The target here is the TFIIS N-terminal domain-containing protein from Pentapetalae, possibly shown as just one domain of the full protein. The binder is a 69-residue minibinder. No one has measured binding: every structure and every outcome below is computed by a structure prediction model.

Target sequence: MGYEDNPCVSGDEPRSPGDAPQAEKGEEDSEMKDLFKIGKKRKRNERSPAEITLLVENVMAVLEVTAEEDTDLNRQEKPAINKLKKLPLLTEVLSKKQLQLEFLDHGVLKLLKNWLEPLPDGSLPNINIRTEILRILNEFPIDLEQYDRREQLKKSGLGKVIMFLSKSHEENRLNRKLAKELVDKWG

Starting design: MRRRRRISPEEFLRRFWRFLNRVDLDDPEDIAALLEFFDEEELEIVREFIRENLPMYEEIFDEALRRLQ

Modelled complex:
């Protein structure tokens, strides 16, 4: 019987939340929540340049470890779950215009190459990871008129991965179109 | 019963994961299209895997399962 799950006995008093959650979340989950809080705009305080740099450095470190962990899981023939767990963080911080230039200065193009490239067994990361990163890149403020940005893009290796995706039979139609748009734009 | 080979839960999850990489996790119909090929034991393995490892997707997987009914 599907209705034995929840006897409808409501006390008139809502139960107070217990102490801090006793979830068996690892320290990484707690660090993730703290980074989300740092990444959100505070209404009372502007972010100083130093706060932006610290936020970007911390997020870059988390996302770099995430890619390394999934590579290791893939070598062990285990599901590489970590990029999917951290995709909301990546999407949130890279959509914020006030952070995008700082991310570029901290090497985010190489990070995105590491997130997009095939895993050691040759498989692609999940379709949503590829779609979100391709969309982010199409809107990212990479000023190719600047020599330093053009060299940064070339040295990251991201262009090779994007070209590969634009022609891969394993890629879907939307993502191939997004990748072709980037190839044309960066070209 | 005899029409399906039994494989270990670990081997099933490894194959499941490779299929999942081609699924749009924002689209419950796309998820349901993958899940319709699994029997009830396999679906329970998937449900537990998602709950344990990818809880942010639990709701959309539950929606996909409802569409199989």
């Amino acid at each position: 019987m599907g209705y034995e799950d929840n006897p409808c006995v409501s006390g008139d008093e809502p139960r107070s939340p217990g102490d801090a959650p006793q979830a068996e979340k690892g320290e990484e989950d707690s660090e993730m929540k703290d980074l989300f809080k740092i990444g959100k705009k505070r209404k009372r305080n502007e972010r100083s340049p130093a706060e932006i740099t610290l936020l970007v450095e911390n997020v870059m470190a988390v996302l770099e470890v995430t890619a390394e962990e999934d590579t290791d899981l893939n070598r062990q023939e285990k599901p590489a779950i970590n990029k999917l767990k951290k995709l909301p963080l990546l999407t949130e911080v890279l959509s914020k215009k006030q952070l995008q230039l700082e991310f570029l200065d901290h090497g985010v193009l190489k990070l995105l190459k590491n997130w997009l490239e095939p895993l050691p067994d040759g498989s692609l990361p999940n379709i949503n990871i590829r779609t979100e990163i391709l969309r982010i890149l199409n809107e990212f403020p990479i000023d190719l008129e600047q020599y330093d940005r053009r060299e940064q893009l070339k040295k990251s290796g991201l262009g090779k991965v994007i070209m590969f995706l634009s022609k891969s039979h394993e890629e879907n139609r939307l993502n191939r179109k997004l990748a072709k748009e980037l190839v044309d734009k960066w070209g | 019963m005899r029409r399906r080979r039994r494989i270990s839960p670990e081997e099933f999850l490894r194959r499941f994961w490779r299929f999942l990489n081609r699924v749009d996790l924002d689209d419950p119909e796309d998820i349901a299209a993958l899940l319709e090929f699994f029997d009830e034991e396999e679906l329970e393995i998937v449900r537990e895997f998602i709950r344990e490892n990818l809880p942010m997707y639990e709701e959309i997987f539950d929606e996909a399962l409802r569409r199989l009914q």

In the starting model, the binder's first helix does much of the work. Trp17 lies against the target's Pro79, Ala80, Ile81 and Leu84, while Arg14 rests on Glu77. Arg18 and Arg22 form salt bridges with Asp121 and Glu170. Asn21 reaches the stretch from Leu124 to Ile127. The loop that follows, from Val23 to Asp26, hydrogen-bonds with Asn126 and Asn128, and Leu25 also packs on Leu84. Farther along the chain, Phe49, Asn53, Leu54 and Met56 cover Pro79, Ile81, Leu84 and Lys85.

## Arg14 to Glu

Does swapping Arg14 to Glu strengthen how the binder holds onto the target? No, binding is predicted to get much weaker, and the running best stays as it was. Arg14, on the binder's first helix, packs on the target's Glu77. In the variant, Glu14 makes only slight contact there, and Leu25 also loses its packing on Asn126. The likely reason is charge: the swap sets one acid facing another.

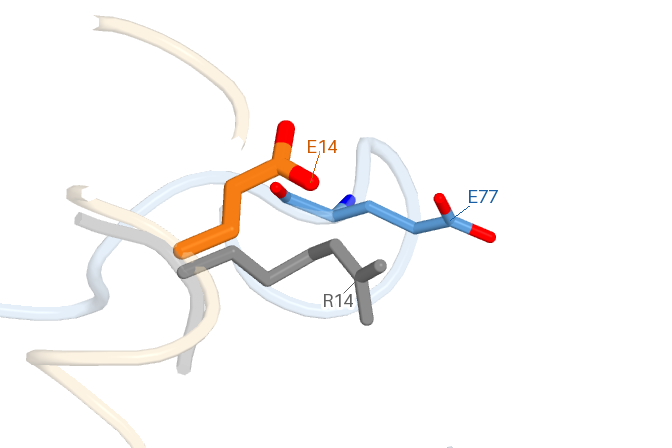
Arg14 to Glu, with the old side chain in gray, the new one in orange and the target's Glu77 in blue. Only one of the repeated predictions is pictured each time, with dashes for its possible hydrogen bonds; the discussion ignores those that don't recur across predictions.

## Leu54 to Met

Is Leu54 to Met tolerated without loss of affinity? No, some affinity is predicted to be lost, so Leu54 stays. This loop residue packs on the target's Ile81 and Leu84, and Met54 packs on the same pair. The local contacts therefore don't explain the drop. Elsewhere, Arg18 loses its salt bridge with Asp121, which may contribute, though the link to position 54 is unclear.

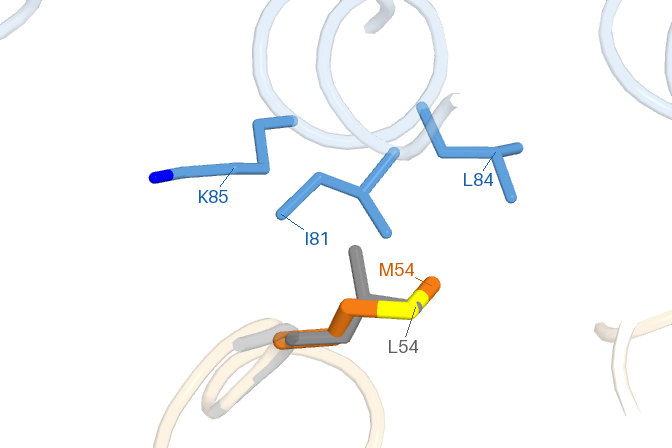
Leu54 to Met beside the target's Ile81, Leu84 and Lys85.

## Asp24 to Gly with Leu25 to Pro

Would the variant with Asp24 to Gly and Leu25 to Pro outcompete the running best for the target? No, it would plausibly lose by a wide margin, according to the model, and neither swap is kept. Both residues sit in the loop after the first helix. Asp24 hydrogen-bonds to the target's Asn128, but Gly24 has no side chain to do so and only grazes Ile127 and Asn128. Leu25 packs on Leu84 and Asn126 and hydrogen-bonds to Asn128 through its backbone; Pro25 merely packs on Asn128. Nearby, Val23 loses its backbone hydrogen bond to Asn126, and Asn21 trades its bond to the backbone of Leu124 for one to Asn126. The two swaps can't be judged separately.

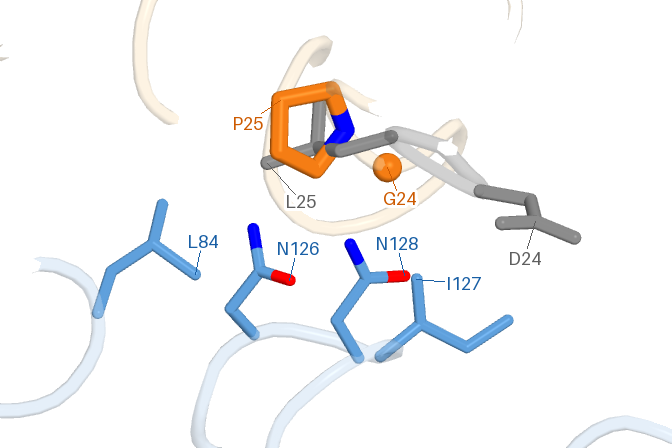
Asp24 to Gly and Leu25 to Pro, near the target's Leu84, Asn126, Ile127 and Asn128.

## Asp24 to Val with Tyr57 to Glu

What is the expected binding outcome of Asp24 to Val plus Tyr57 to Glu, relative to the running best? It is likely to be severely impaired, and the running best is unchanged. Asp24 starts with its hydrogen bond to the target's Asn128, while Tyr57, on the fourth helix, just brushes Leu84. The model can't place this variant on the target with confidence, so there are no new contacts to interpret. Valine's nonpolar side chain can't replace the hydrogen bond, and Glu57 puts a charge near a greasy leucine. Either could hurt, and this pair doesn't show which does.

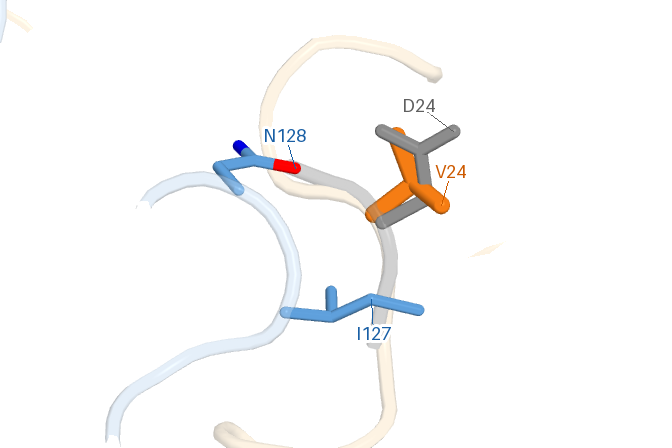
Asp24 to Val, with the target's Ile127 and Asn128.

## Asp24 to Pro with Leu25 to His

Do Asp24 to Pro and Leu25 to His together strengthen the binder's hold? No, the prediction is much weaker binding, and both original residues remain. Pro24 packs on the target's Ile127 but gives up the hydrogen bond to Asn128. His25 keeps the backbone hydrogen bond to Asn128 yet loses leucine's packing on Leu84 and Asn126, perhaps because it is more polar. The backbone hydrogen bonds from Leu20 and Val23 to Asn126 disappear too, as does Trp17's contact with Ala80. Arg18 gains packing on Ser123, which evidently doesn't compensate. Again, the blame can't be divided between the swaps.

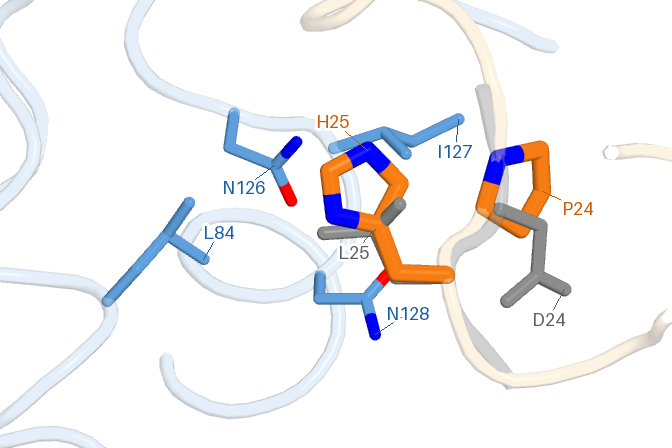
Asp24 to Pro and Leu25 to His, by the target's Leu84, Asn126, Ile127 and Asn128.

## Asn21 to Tyr

Is Asn21 to Tyr tolerated without loss of affinity? No, a large loss is predicted, and Asn21 stays. Near the end of the first helix, Asn21's side chain hydrogen-bonds to the backbone of the target's Leu124. The residue also packs on Pro125 and Asn126 and shares a backbone-to-backbone hydrogen bond with Ile127. Tyr21 packs on Leu119 and Ser123 instead, and all of those earlier contacts go. Trp17, Arg22 and Leu25 each lose a contact as well. Tyrosine is probably too bulky to take asparagine's place here.

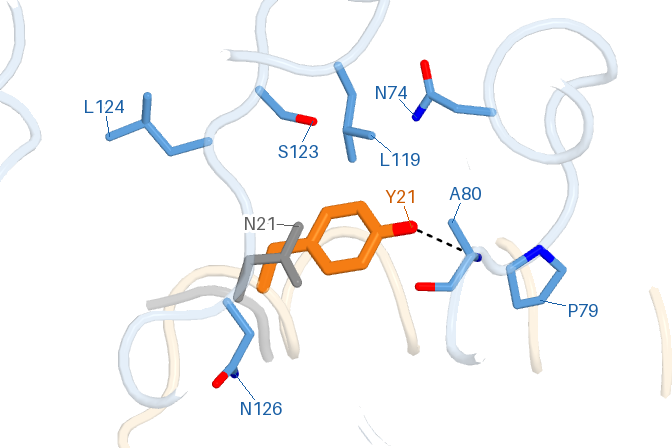
Asn21 to Tyr among the target's Asn74, Pro79, Ala80, Leu119, Ser123, Leu124 and Asn126.

## Arg14 to Gln

Would the Arg14 to Gln variant outcompete the running best? Plausibly not; the model sees them as evenly matched, and Arg14 is retained. Gln14 still packs on the target's Glu77. It is polar but uncharged, so it loses arginine's positive charge without adding a negative one beside the acid. That fits a neutral result where Glu14 was costly.

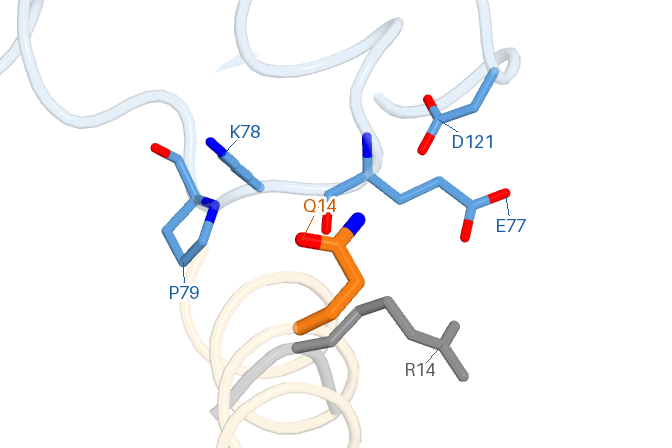
Arg14 to Gln, with the target's Glu77, Lys78, Pro79 and Asp121.

## Leu13 to Phe with Leu25 to Gln

What is the expected binding outcome of Leu13 to Phe plus Leu25 to Gln? Likely far worse than the running best, which carries on unchanged. Leu13, on the first helix, only skims the target's Pro79, whereas Leu25 packs on Leu84 and Asn126. The variant has no reliably predicted placement, so its contacts can't be read. Polar Gln25 may suit the Leu84 patch poorly, but Phe13 came along with it and could share the blame.

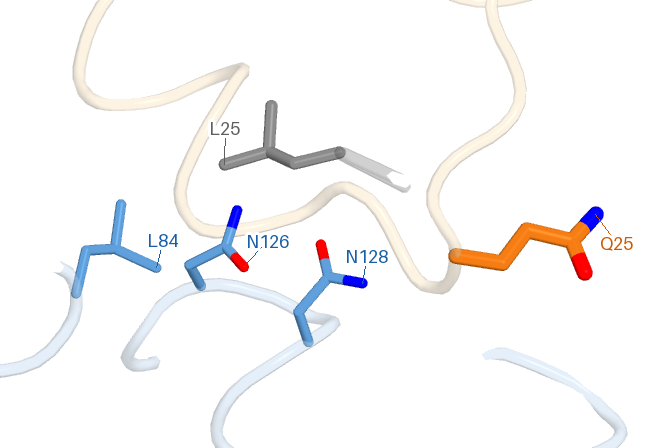
Leu25 to Gln, with the variant laid onto the earlier design's pose near the target's Leu84, Asn126 and Asn128.

## Arg4 to Gly with Arg22 to Asn

Do Arg4 to Gly and Arg22 to Asn strengthen how the binder holds on? Yes, stronger binding is predicted, and this variant becomes the running best with both swaps carried forward. Arg4, in the loop at the start of the chain, has no steady contact with the target before or after. Arg22, on the first helix, gives up its salt bridge with Glu170, and Asn22 only lightly meets Ile127 and Glu170. Losing a salt bridge would not suggest a gain, so the contacts don't explain this result. Nor can the benefit be assigned to either swap.

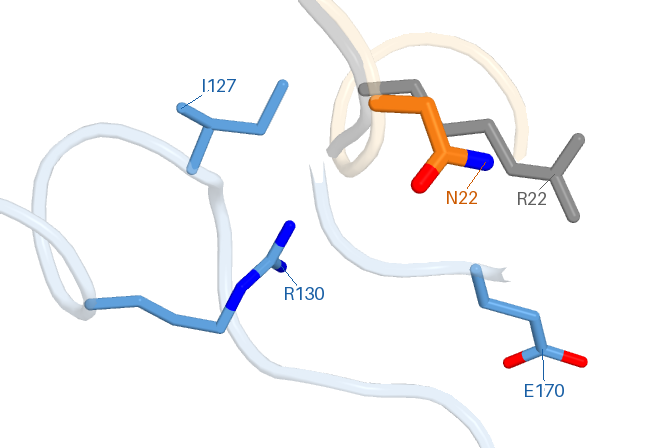
Arg22 to Asn, with the target's Ile127, Arg130 and Glu170.

## Leu20 to Pro with Asp24 to Phe

Are Leu20 to Pro and Asp24 to Phe tolerated together without loss of affinity? No, affinity is predicted to fall sharply, and neither is kept. Leu20, on the first helix, hydrogen-bonds through its backbone to the target's Asn126; Asp24 bonds to Asn128. The variant's position on the target is too uncertain to interpret. Proline commonly disrupts helices, and phenylalanine can't supply aspartate's polar contact, so either swap might be responsible.

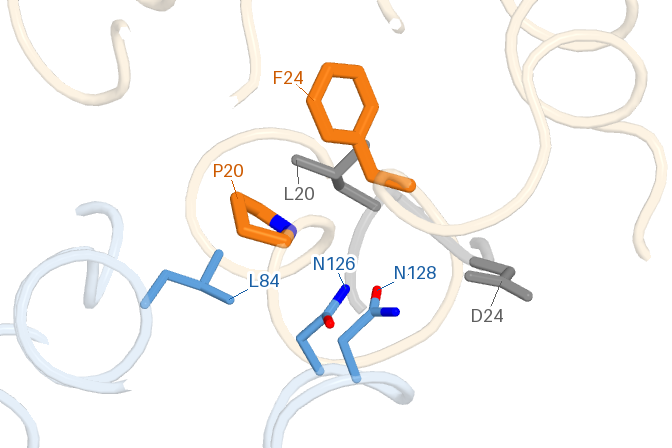
Leu20 to Pro and Asp24 to Phe, with the variant laid onto the earlier design's pose by the target's Leu84, Asn126 and Asn128.

## Trp17 to Ser

Would the Trp17 to Ser variant outcompete the running best? No, it would plausibly lose, on the model's reckoning, and Trp17 stays. Trp17 covers the target's Pro79, Ala80, Ile81 and Leu84 from the first helix. Ser17 reaches only Pro79. A small, polar side chain is likely a poor substitute for a broad aromatic one on this largely nonpolar patch.

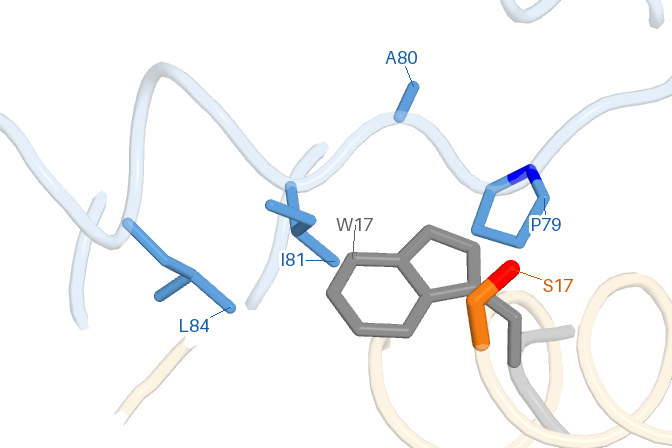
Trp17 to Ser at the target's Pro79, Ala80, Ile81 and Leu84.

## Arg14 to Tyr

What is the expected binding outcome of Arg14 to Tyr, relative to the running best? Likely improved, so Tyr14 is carried forward. In the running best, Arg14 both packs on the target's Glu77 and forms a salt bridge with it. Tyr14 gives up that bridge, but packs on Glu77 and Lys78 and hydrogen-bonds to Asp121. Asn21 also regains packing on Pro125. Tyrosine's mix of aromatic surface and polar hydroxyl probably suits this spot, where contact seems to matter more than positive charge.

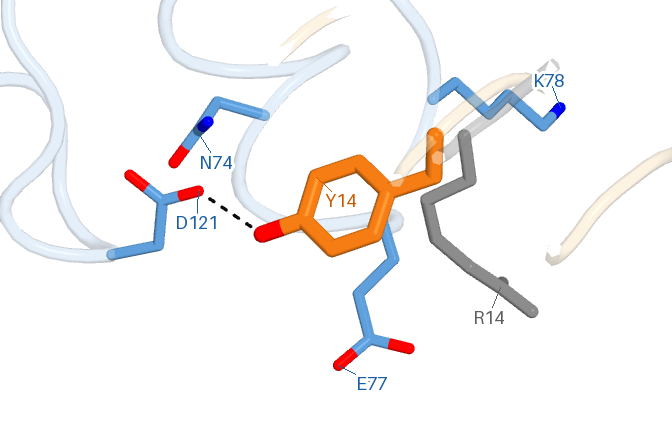
Arg14 to Tyr, with the target's Asn74, Glu77, Lys78 and Asp121.

## Met56 to Gln

Does Met56 to Gln strengthen the binder's grip? No, predicted binding stays roughly where it was, and Met56 is kept. On the fourth helix, Met56 packs on the target's Lys85. Gln56 instead hydrogen-bonds to the backbone of Leu84. One modest contact seems to replace another, a trade that polar glutamine makes possible.

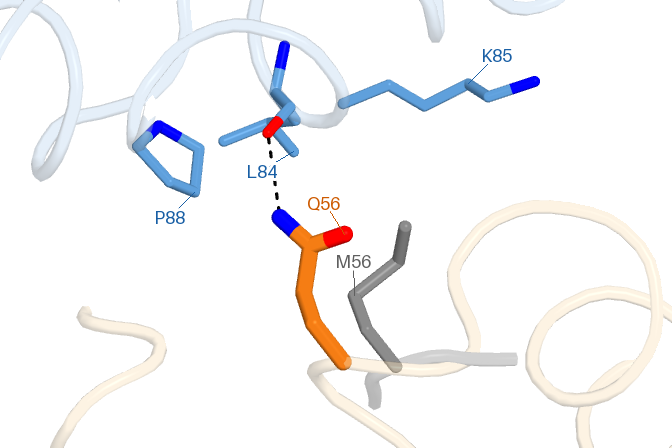
Met56 to Gln near the target's Leu84, Lys85 and Pro88.

## Leu25 to Val with Phe49 to Trp

Are Leu25 to Val and Phe49 to Trp tolerated without loss of affinity? Yes, affinity is predicted to be about unchanged, though the running best still keeps its original residues. Val25 holds the packing on the target's Leu84 and the backbone hydrogen bond to Asn128, losing only the contact with Asn126. Trp49, on the third helix, packs on Pro79 and Ile81 just as Phe49 does. Both swaps preserve nonpolar character, which may be why the pair holds even, although one could be masking the other.

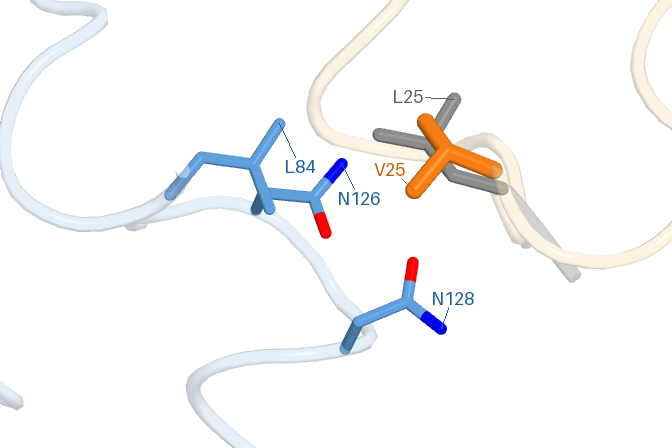
Leu25 to Val, with the target's Leu84, Asn126 and Asn128.

## Asp26 to Asn

Would the Asp26 to Asn variant outcompete the running best? Plausibly not; they look evenly matched in the model, and Asp26 remains. This loop residue hydrogen-bonds to the target's Asn128, while Asn26 only grazes it. That bond appears to add little, perhaps because Asp24 and the backbone of Leu25 also hold Asn128.

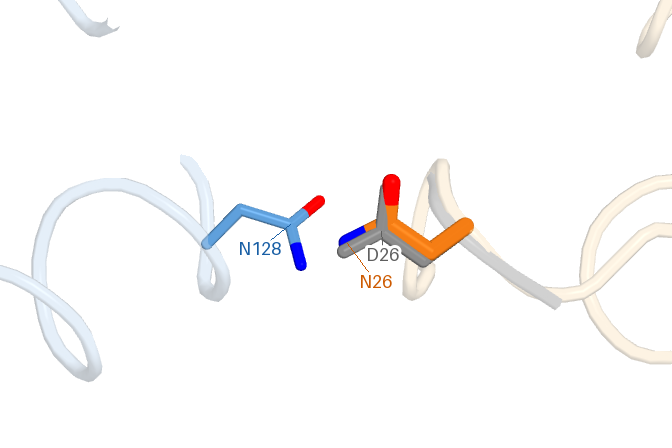
Asp26 to Asn beside the target's Asn128.

## The final design

The overall best is the starting design with Arg4 to Gly, Arg22 to Asn and Arg14 to Tyr. It is predicted to bind far better than the start, and its modelled interface is confident.

Final design: MRRGRRISPEEFLYRFWRFLNNVDLDDPEDIAALLEFFDEEELEIVREFIRENLPMYEEIFDEALRRLQ

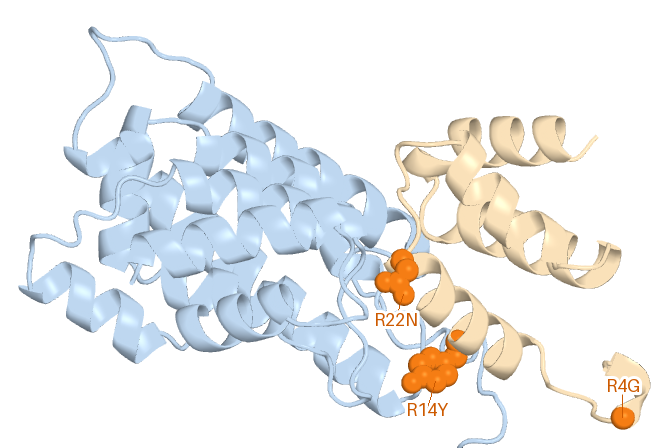
The whole final complex, with the target in pale blue, the binder in pale orange and the side chains that differ from the start as orange spheres.

## What this target wants from a binder

The predictions favor a broad nonpolar contact with the target's Pro79, Ala80, Ile81 and Leu84. Trp17 is its clearest anchor, since serine there is costly. Phe49 and Leu54 add to the same surface. Tryptophan may do at 49, but even methionine at 54 is predicted to hurt.

Beside that patch, position 14 favors tyrosine, accepts glutamine about as well as arginine, and should avoid glutamate next to Glu77. At position 21, asparagine fits the Leu124 to Ile127 stretch, and tyrosine does not.

In the loop, keeping Asp24 and a nonpolar residue at 25 looks prudent. Every variant that changed Asp24 fared far worse, as did those with proline, histidine or glutamine at 25, but each included a second swap, so these lessons are tentative. Positions 26 and 56 seem more forgiving, at least toward asparagine and glutamine. Finally, the salt bridge from Arg22 to Glu170 looks dispensable when Arg4 changes too, a reminder that a visible contact isn't always one the prediction rewards.